Researcher: The target, a Fur family transcriptional regulator from Planctomycetota, presents a strand edge with backbone groups available for hydrogen bonding, beside a mix of greasy and charged side chains. A binder has to make up for the water it displaces from both kinds of surface.

The target sequence is: MLKQAKLYCTEARIAILHILMKAARPLRQDQIAEQLTKRALNKVTVYRTLGSLMEVGLVHRAFTYKRAWHFELADHCTEKQCHPHFTCTSCGVTHCLTEISLPMAKIPGKGFVINRQQVRLEGLCPTCA

The starting 80-residue minibinder is: MRKLTEEQRKDIEEFVDDLYEQQKPRFKKLLKILKKEYGKPASPLKFKYEIEVNNGITLYIEFEIDSDGDLVDVSVEVEN

Here is the predicted structure of the unmutated complex.
Amino acid sequence: MLKQAKLYCTEARIAILHILMKAARPLRQDQIAEQLTKRALNKVTVYRTLGSLMEVGLVHRAFTYKRAWHFELADHCTEKQCHPHFTCTSCGVTHCLTEISLPMAKIPGKGFVINRQQVRLEGLCPTCA
Amino acid sequence: MRKLTEEQRKDIEEFVDDLYEQQKPRFKKLLKILKKEYGKPASPLKFKYEIEVNNGITLYIEFEIDSDGDLVDVSVEVEN
């Protein structure tokens, strides 16, 4: 029982990590689950496995779009900032802008120490404009 | 939910102004890169910042930027 549960969790972790590596962009939980239905992994297992991957720092919640969190690998990110993303508000396609750097906000003279800064761009891509 | 003091509100307004001035040159560079790499997106674009600061406050700052990189609008929401 425990040995099988341990192996099952490991397979779920590997499968989700492969999906995120292959996508090379943030995905919603349901997009991840859709790719795993043929592997008998249900939505609850995907949700719990994403939670455990976030706890160990392999995955992070990148942003919310249309009230859904999008998840990606935490590689190429610092603890304080990840690269910016552009999302078309019409088609929903998101581009990771890994070649672009936005500086961290300056610490104000009083009161604000920046723990984390995330930047996202929204607009209409040329196709949807 | 915590209520902000008048001093905290003034500090946030100053922070947002300072952030815009700091980031402004990068908005123009970023727009050039977007036009080159992805074609010209429709204007204006929203640059949405989520900034977690100490003491449990999160700032949601949106800069709306036209195709020349100029500020069209700004909004700020404070959480916690």
């Amino acid at each position: 029982m425990l040995k099988q549960a341990k192996l099952y969790c490991t397979e779920a972790r590997i499968a989700i990590l492969h999906i995120l590596m292959k996508a090379a962009r943030p995905l919603r939980q349901d997009q991840i689950a859709e790719q795993l239905t043929k592997r008998a992994l249900n939505k609850v297992t995907v949700y719990r496995t994403l939670g455990s991957l976030m706890e160990v720092g392999l995955v992070h919640r990148a942003f919310t779009y249309k009230r859904a969190w999008h998840f990606e690998l935490a590689d190429h990110c610092t603890e304080k900032q990840c690269h910016p993303h552009f999302t078309c508000t019409s088609c929903g396609v998101t581009h990771c802008l890994t070649e672009i750097s936005l500086p961290m906000a300056k610490i104000p003279g009083k009161g604000f120490v920046i723990n984390r800064q995330q930047v996202r761009l929204e607009g209409l891509c040329p196709t949807c404009a | 939910m915590r209520k902000l003091t008048e001093e905290q509100r003034k500090d946030i307004e100053e922070f947002v102004d300072d952030l815009y001035e700091q980031q402004k040159p990068r908005f123009k560079k970023l727009l050039k890169i977007l036009k080159k790499e992805y074609g010209k997106p429709a204007s204006p674009l929203k640059f949405k910042y989520e900034i977690e600061v100490n003491n449990g406050i999160t700032l949601y700052i949106e800069f709306e930027i036209d195709s020349d990189g100029d500020l069209v609008d700004v909004s700020v929401e404070v959480e916690n």

Modeller: The structures and binding effects here are all computed and would need confirming by experiment. The binder's first strand, from K46, pairs with the target's edge from E122 back to N115, while its first helix lies along the target loop running from L97 to I114. Every residue we discuss above number 80 belongs to the target. Each mutant is compared with the baseline, the best design so far.

Researcher: Suppose P41->V and I51->D are present. Is this a poorer binder?

Modeller: Yes, it is predicted to be poorer. In the binder's loop, V41 loses proline's contact with target F86. On the strand, D51 hydrogen-bonds to target Q117 but gives up isoleucine's packing on I114. A carboxylate beside a greasy side chain is plausibly costly, though either mutation could be responsible.

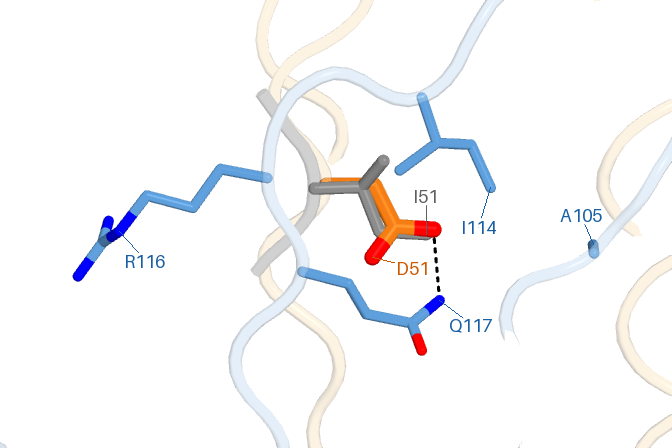
I51->D near target I114 and Q117, with the old side chain gray, the new one orange and target residues blue. The close-ups each come from a single predicted structure, whose polar contacts are dashed; the text follows the consensus of the predictions, so the two can differ.

Researcher: Do I12->V and F15->Y sacrifice binding strength?

Modeller: Yes, predicted strength falls. Both sit in the binder's helix. The shorter V12 no longer reaches target F112, and binder D11 loses that contact too. Y15 keeps target A105 but exchanges I114 for I107. The cost may lie in uncovering F112 or in accommodating the new hydroxyl.

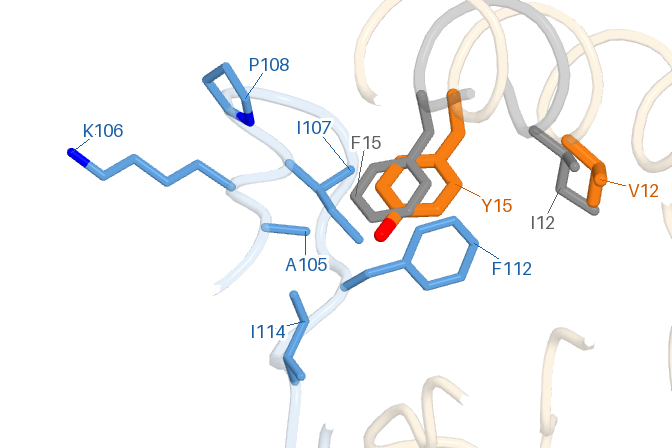
F15->Y and I12->V with target A105, I107, F112 and I114.

Researcher: Are I33->F and E52->Y harmful or helpful?

Modeller: Harmful, according to the prediction. On the binder's strand, Y52 keeps the backbone bonds to target N115 and R116 but loses the salt bridge to R116. In the helix, F33 still meets target I100, while nearby binder L30 loses target L102. The bulky ring may disturb the helix's fit, but the mutations cannot be separated here.

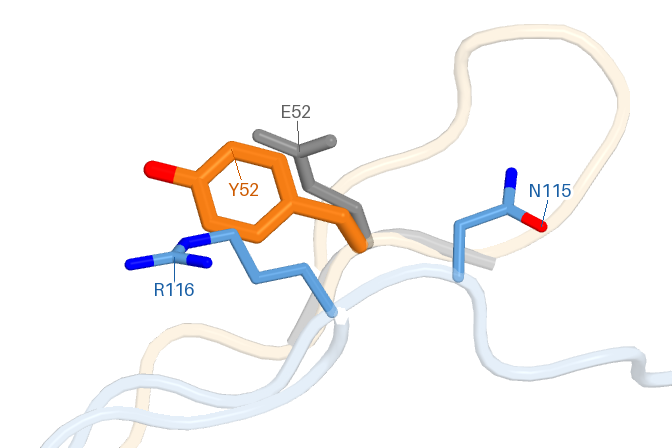
E52->Y beside target N115 and R116.

Researcher: With Q22->E and Y38->H, does the binder become less sticky?

Modeller: Yes, less sticky in the model. In the binder's helix, Q22 hydrogen-bonds to the backbone of target M104 and K106. Glutamate lacks the amide's donor group and only grazes that loop. Farther along, H38 retains target H95 but trades L97 for P126. Either loss could contribute.

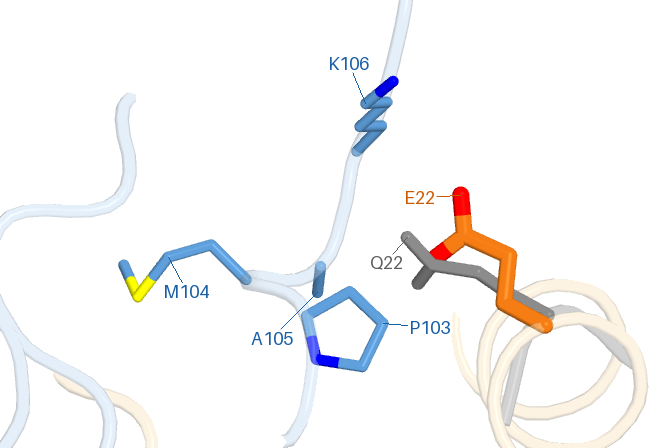
Q22->E beside target M104, A105 and K106.

Researcher: P41->I with F47->Y: keep or toss, binding-wise?

Modeller: Either, as predicted binding is about the same, so the starting design remains the baseline. Binder loop residue 41 moves its contact from target F86 to P126, one nonpolar partner for another. On the strand, Y47 rests against target L121 as phenylalanine does, suggesting room for the hydroxyl.

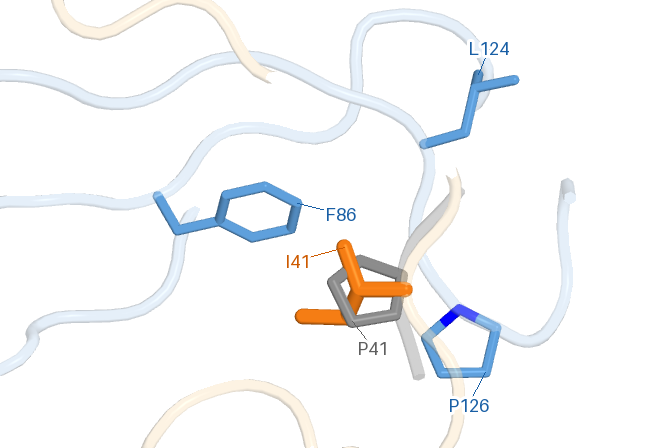
P41->I among target F86, L124 and P126.

Researcher: Is binding lost with I33->L and K40->V?

Modeller: No, the prediction is a gain, and both mutations enter the baseline. In the binder's loop, K40 hardly reaches target P126, whereas V40 settles against F86. Helix residue L33 maintains contact with target I100. Binder P41 also picks up target A129, although A42 loses its backbone bond and packing with target L124. Giving F86 a nonpolar neighbour may help, as may leucine's different branching.

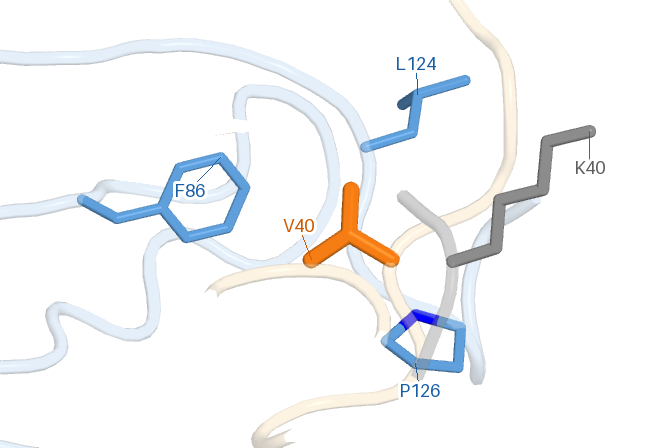
K40->V near target F86, L124 and P126.

Researcher: Suppose this baseline takes L33->S and I51->V. Does it become a poorer binder?

Modeller: Yes, a poorer one is expected. The small, polar S33 leaves the binder's helix scarcely touching target I100 at that position. On the strand, V51 holds target I114 but loses Q117. Both mutations remove carbon from the interface, so thinner packing is a reasonable explanation.

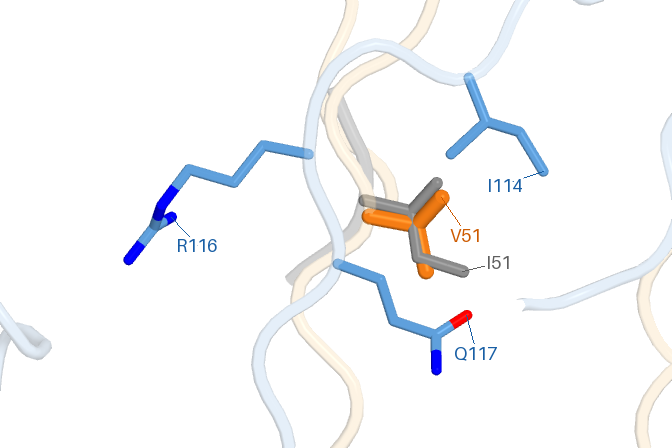
I51->V with target I114, R116 and Q117.

Researcher: Do Q23->H and V53->L cost binding strength?

Modeller: No, computed strength improves, and both are carried forward. In the binder's helix, H23 preserves the hydrogen bond to the backbone of target P103 and adds packing against L102, so its ring seems to serve both purposes. Binder R26 gains a bond to the backbone of target S101, and L34 reaches target F86. Strand residue L53 touches target F112 and I114 just as valine does, though it may fit them differently.

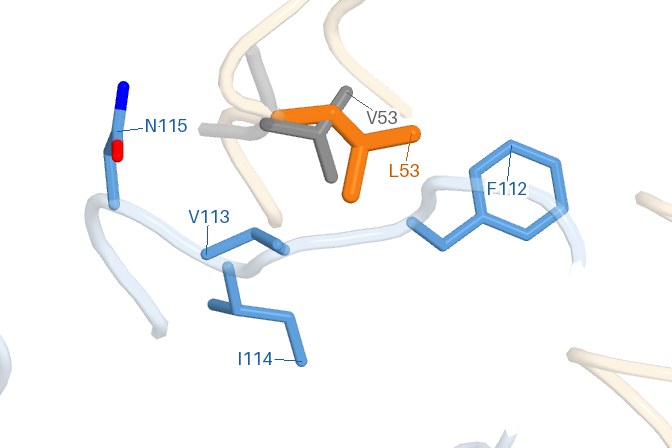
V53->L beside target F112 and I114.

Researcher: Is the pair L30->K and L53->M helpful or harmful?

Modeller: Apparently harmful, as modelled. In the binder's helix, K30 keeps target I100 but loses L102, and on the strand M53 keeps target F112 but loses I114. The salt bridge from binder E50 to target R116 also disappears. Lysine probably pays for bringing a charge into a greasy patch, although methionine may share the blame.

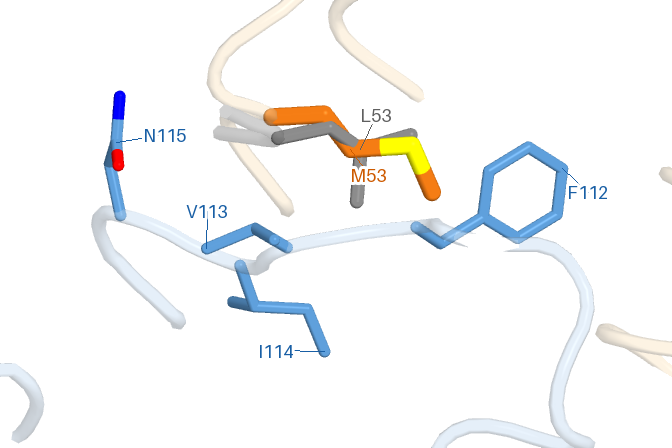
L53->M beside target F112 and I114.

Researcher: Does the mutant with M1->G and R26->Y stick less well?

Modeller: No, it is predicted to be stickier and becomes the baseline. Binder position 1 makes no lasting target contact either way. In the helix, Y26 lies against target L102 and P103, as arginine does, but gives up the backbone bond to S101. Binder L30 gains target L97. An aromatic ring may suit this nonpolar stretch better than a charged group, though its effect is not isolated.

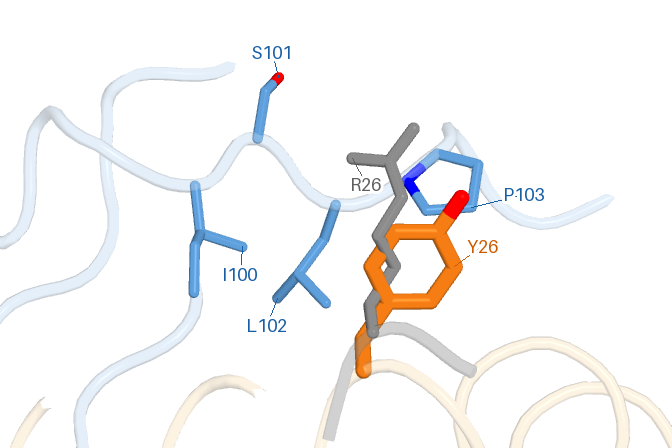
R26->Y with target S101, L102 and P103.

Researcher: For binding, should L30->E with L34->I be kept or tossed?

Modeller: Tossed, because predicted binding worsens. Binder L30 sits among target L97, I100 and L121, while E30 touches I100 and L102. One helical turn on, I34 retains target L97 but loses F86. Mutants with either charge at position 30 fare worse, which suggests a hydrophobic preference, though each carries another mutation.

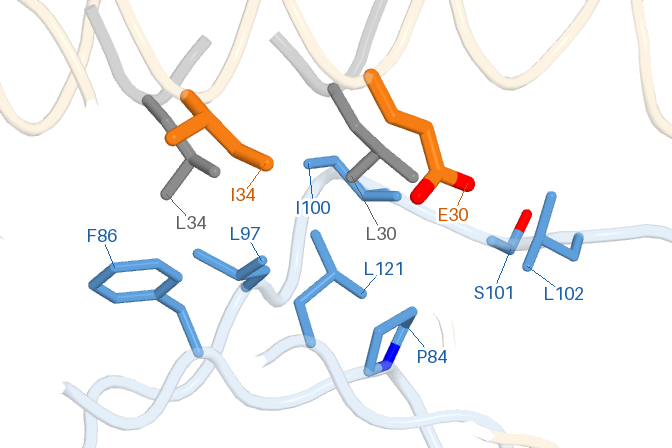
L30->E and L34->I among target F86, L97, I100, L102 and L121.

Researcher: Is any binding lost with V40->M and E52->A?

Modeller: No, it is preserved in the prediction, and the baseline stays. The longer M40 extends from the binder's loop to target H95, C125 and P126 as well as F86. Strand residue A52 keeps its backbone bonds but loses the packing and salt bridge with target R116. That bridge may be dispensable, or methionine may compensate for it.

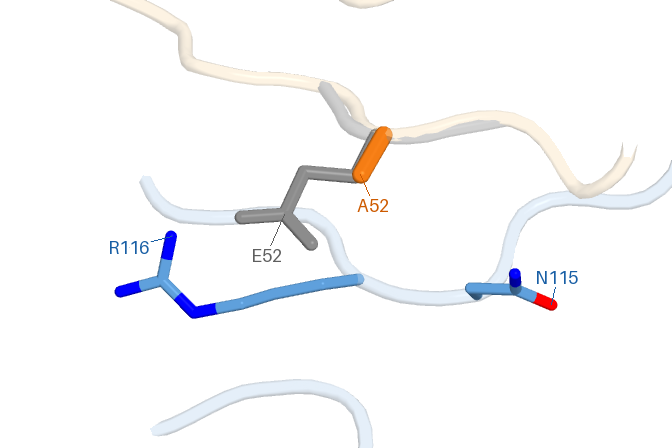
E52->A beside target N115 and R116.

Researcher: Suppose the binder carries Y38->T and K48->Q. Is it any poorer?

Modeller: No, it is modelled as about equally good, so the baseline stands. Helix residue T38 keeps target H95 but loses L97. On the binder's strand, Q48 replaces the salt bridge to target E122 with a hydrogen bond and removes a positive charge close to target R120. Those effects may offset each other, and its backbone pairing persists.

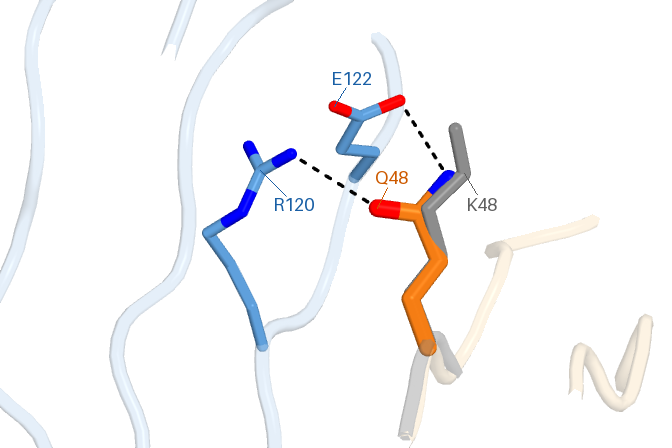
K48->Q with target R120 and E122.

Researcher: Is strength sacrificed by D11->N and F15->D?

Modeller: No, predicted strength holds, though neither is adopted. In the binder's helix, N11 loses the salt bridge to target K110. D15 touches target P108 in place of A105, I107 and I114. Binder L19 regains target A105 and N54 meets target F112, but the contacts don't really explain why losing the ring costs so little.

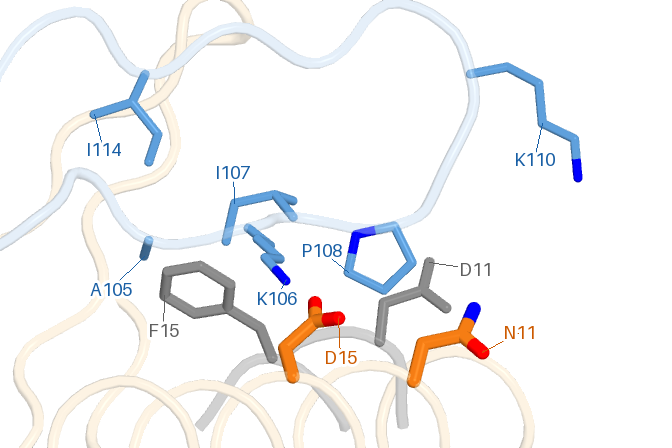
F15->D and D11->N near target A105, I107, P108, K110 and I114.

Researcher: Do Q22->Y and Y26->L harm or help?

Modeller: They appear to harm predicted binding. In the binder's helix, Y22 leans on target P103, abandoning the backbone bond to M104 and contact with A105. L26 still meets target L102 and P103, but binder L30 and L33 both lose target L97. The pair may alter how the helix seats.

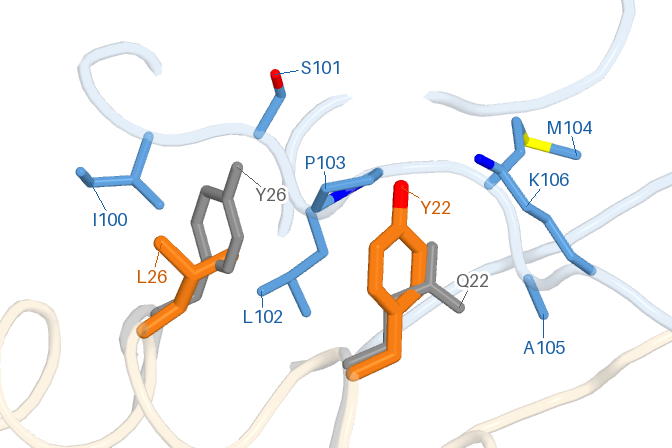
Q22->Y and Y26->L along target L102, P103, M104 and A105.

Researcher: With F15->L and V40->A, is the binder less sticky toward the target?

Modeller: No, it is computed to be about as sticky, leaving the baseline unchanged. Helix residue L15 contacts target P108 instead of phenylalanine's partners, and loop residue A40 falls short of target F86. Meanwhile binder L19 meets target A105, and A42 recovers its backbone bond to target L124, which may compensate. Valine's contact with F86 therefore looks replaceable.

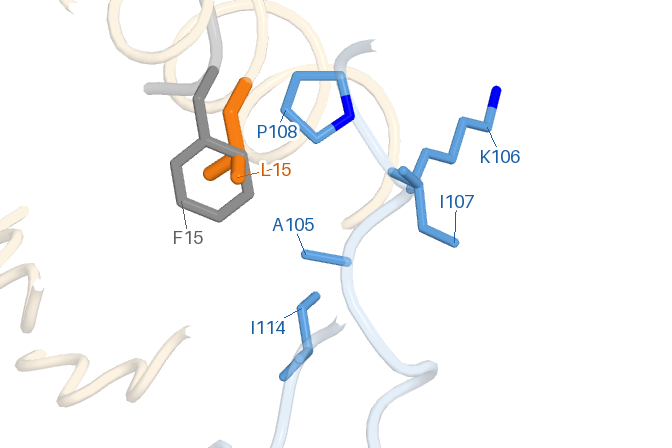
F15->L near target A105, I107, P108 and I114.

Researcher: L19->V plus F47->Y: keep or toss?

Modeller: Either, since modelled binding is essentially unaffected, and the baseline is retained. Binder helix position 19 only brushes target A105 with either side chain, so there seems little to lose. Strand residue Y47 again preserves the contact with target L121, consistent with either ring serving there.

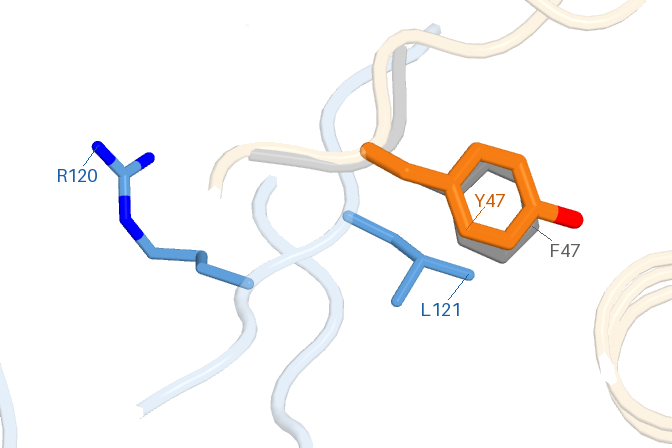
F47->Y beside target R120 and L121.

Researcher: Does binding decline with Q22->D and N54->D?

Modeller: No, it is expected to be preserved, and the baseline stays. Helix residue D22 loses the bond to target M104 and packing on A105, which binder L19 now touches. Loop residue D54 loses the side-chain hydrogen bond to target V113 but keeps the backbone pairing. Neither amide seems essential here, so lost hydrogen bonding alone is a doubtful explanation for the other position 22 mutants.

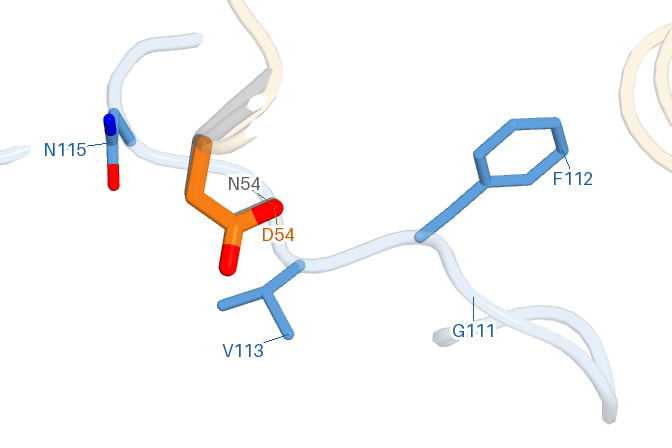
N54->D near target G111, F112, V113 and N115.

Researcher: Which design is best overall?

Modeller: The one combining M1->G, Q23->H, R26->Y, I33->L, K40->V and V53->L. It is predicted to bind far better than the start, with a confidently modelled interface.

Its sequence is: GRKLTEEQRKDIEEFVDDLYEQHKPYFKKLLKLLKKEYGVPASPLKFKYEIELNNGITLYIEFEIDSDGDLVDVSVEVEN

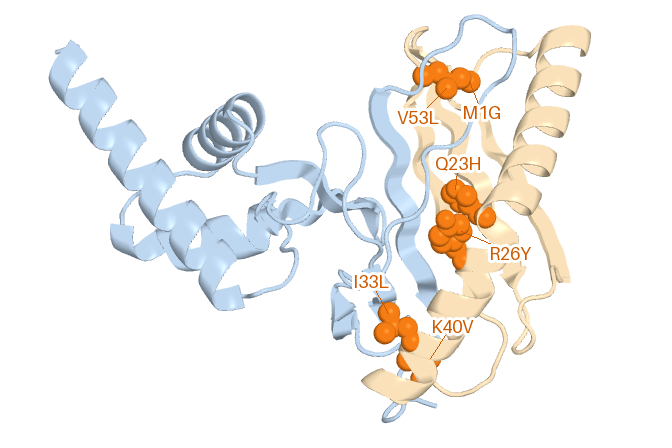
The whole final complex, with the target pale blue, the binder pale orange and side chains that differ from the start as orange spheres.

Researcher: What does this target want from a binder?

Modeller: The predictions favor a paired strand beside a closely fitting hydrophobic helix face, although the mutations come in pairs, so individual preferences are inferences. Binder residues 46, 48, 50, 52 and 54 supply the backbone bonds. Between them, the favored side chains are an aromatic ring at 47 against target L121, and isoleucine at 51 and leucine at 53 against target I114.

On the binder's helix, they favor leucines at 30, 33 and 34 over the patch formed by target F86, L97, I100 and L121, with histidine at 23 and tyrosine at 26 against target L102 and P103. Binder position 40 suits valine or methionine near target F86, though alanine is tolerated. The ring at 15 and the salt bridges from 48 and 52 appear negotiable.

The predictions argue against charge at binder positions 30 and 51, against shrinking 33 and 51 together, and more tentatively against bulky rings at 22 and 33.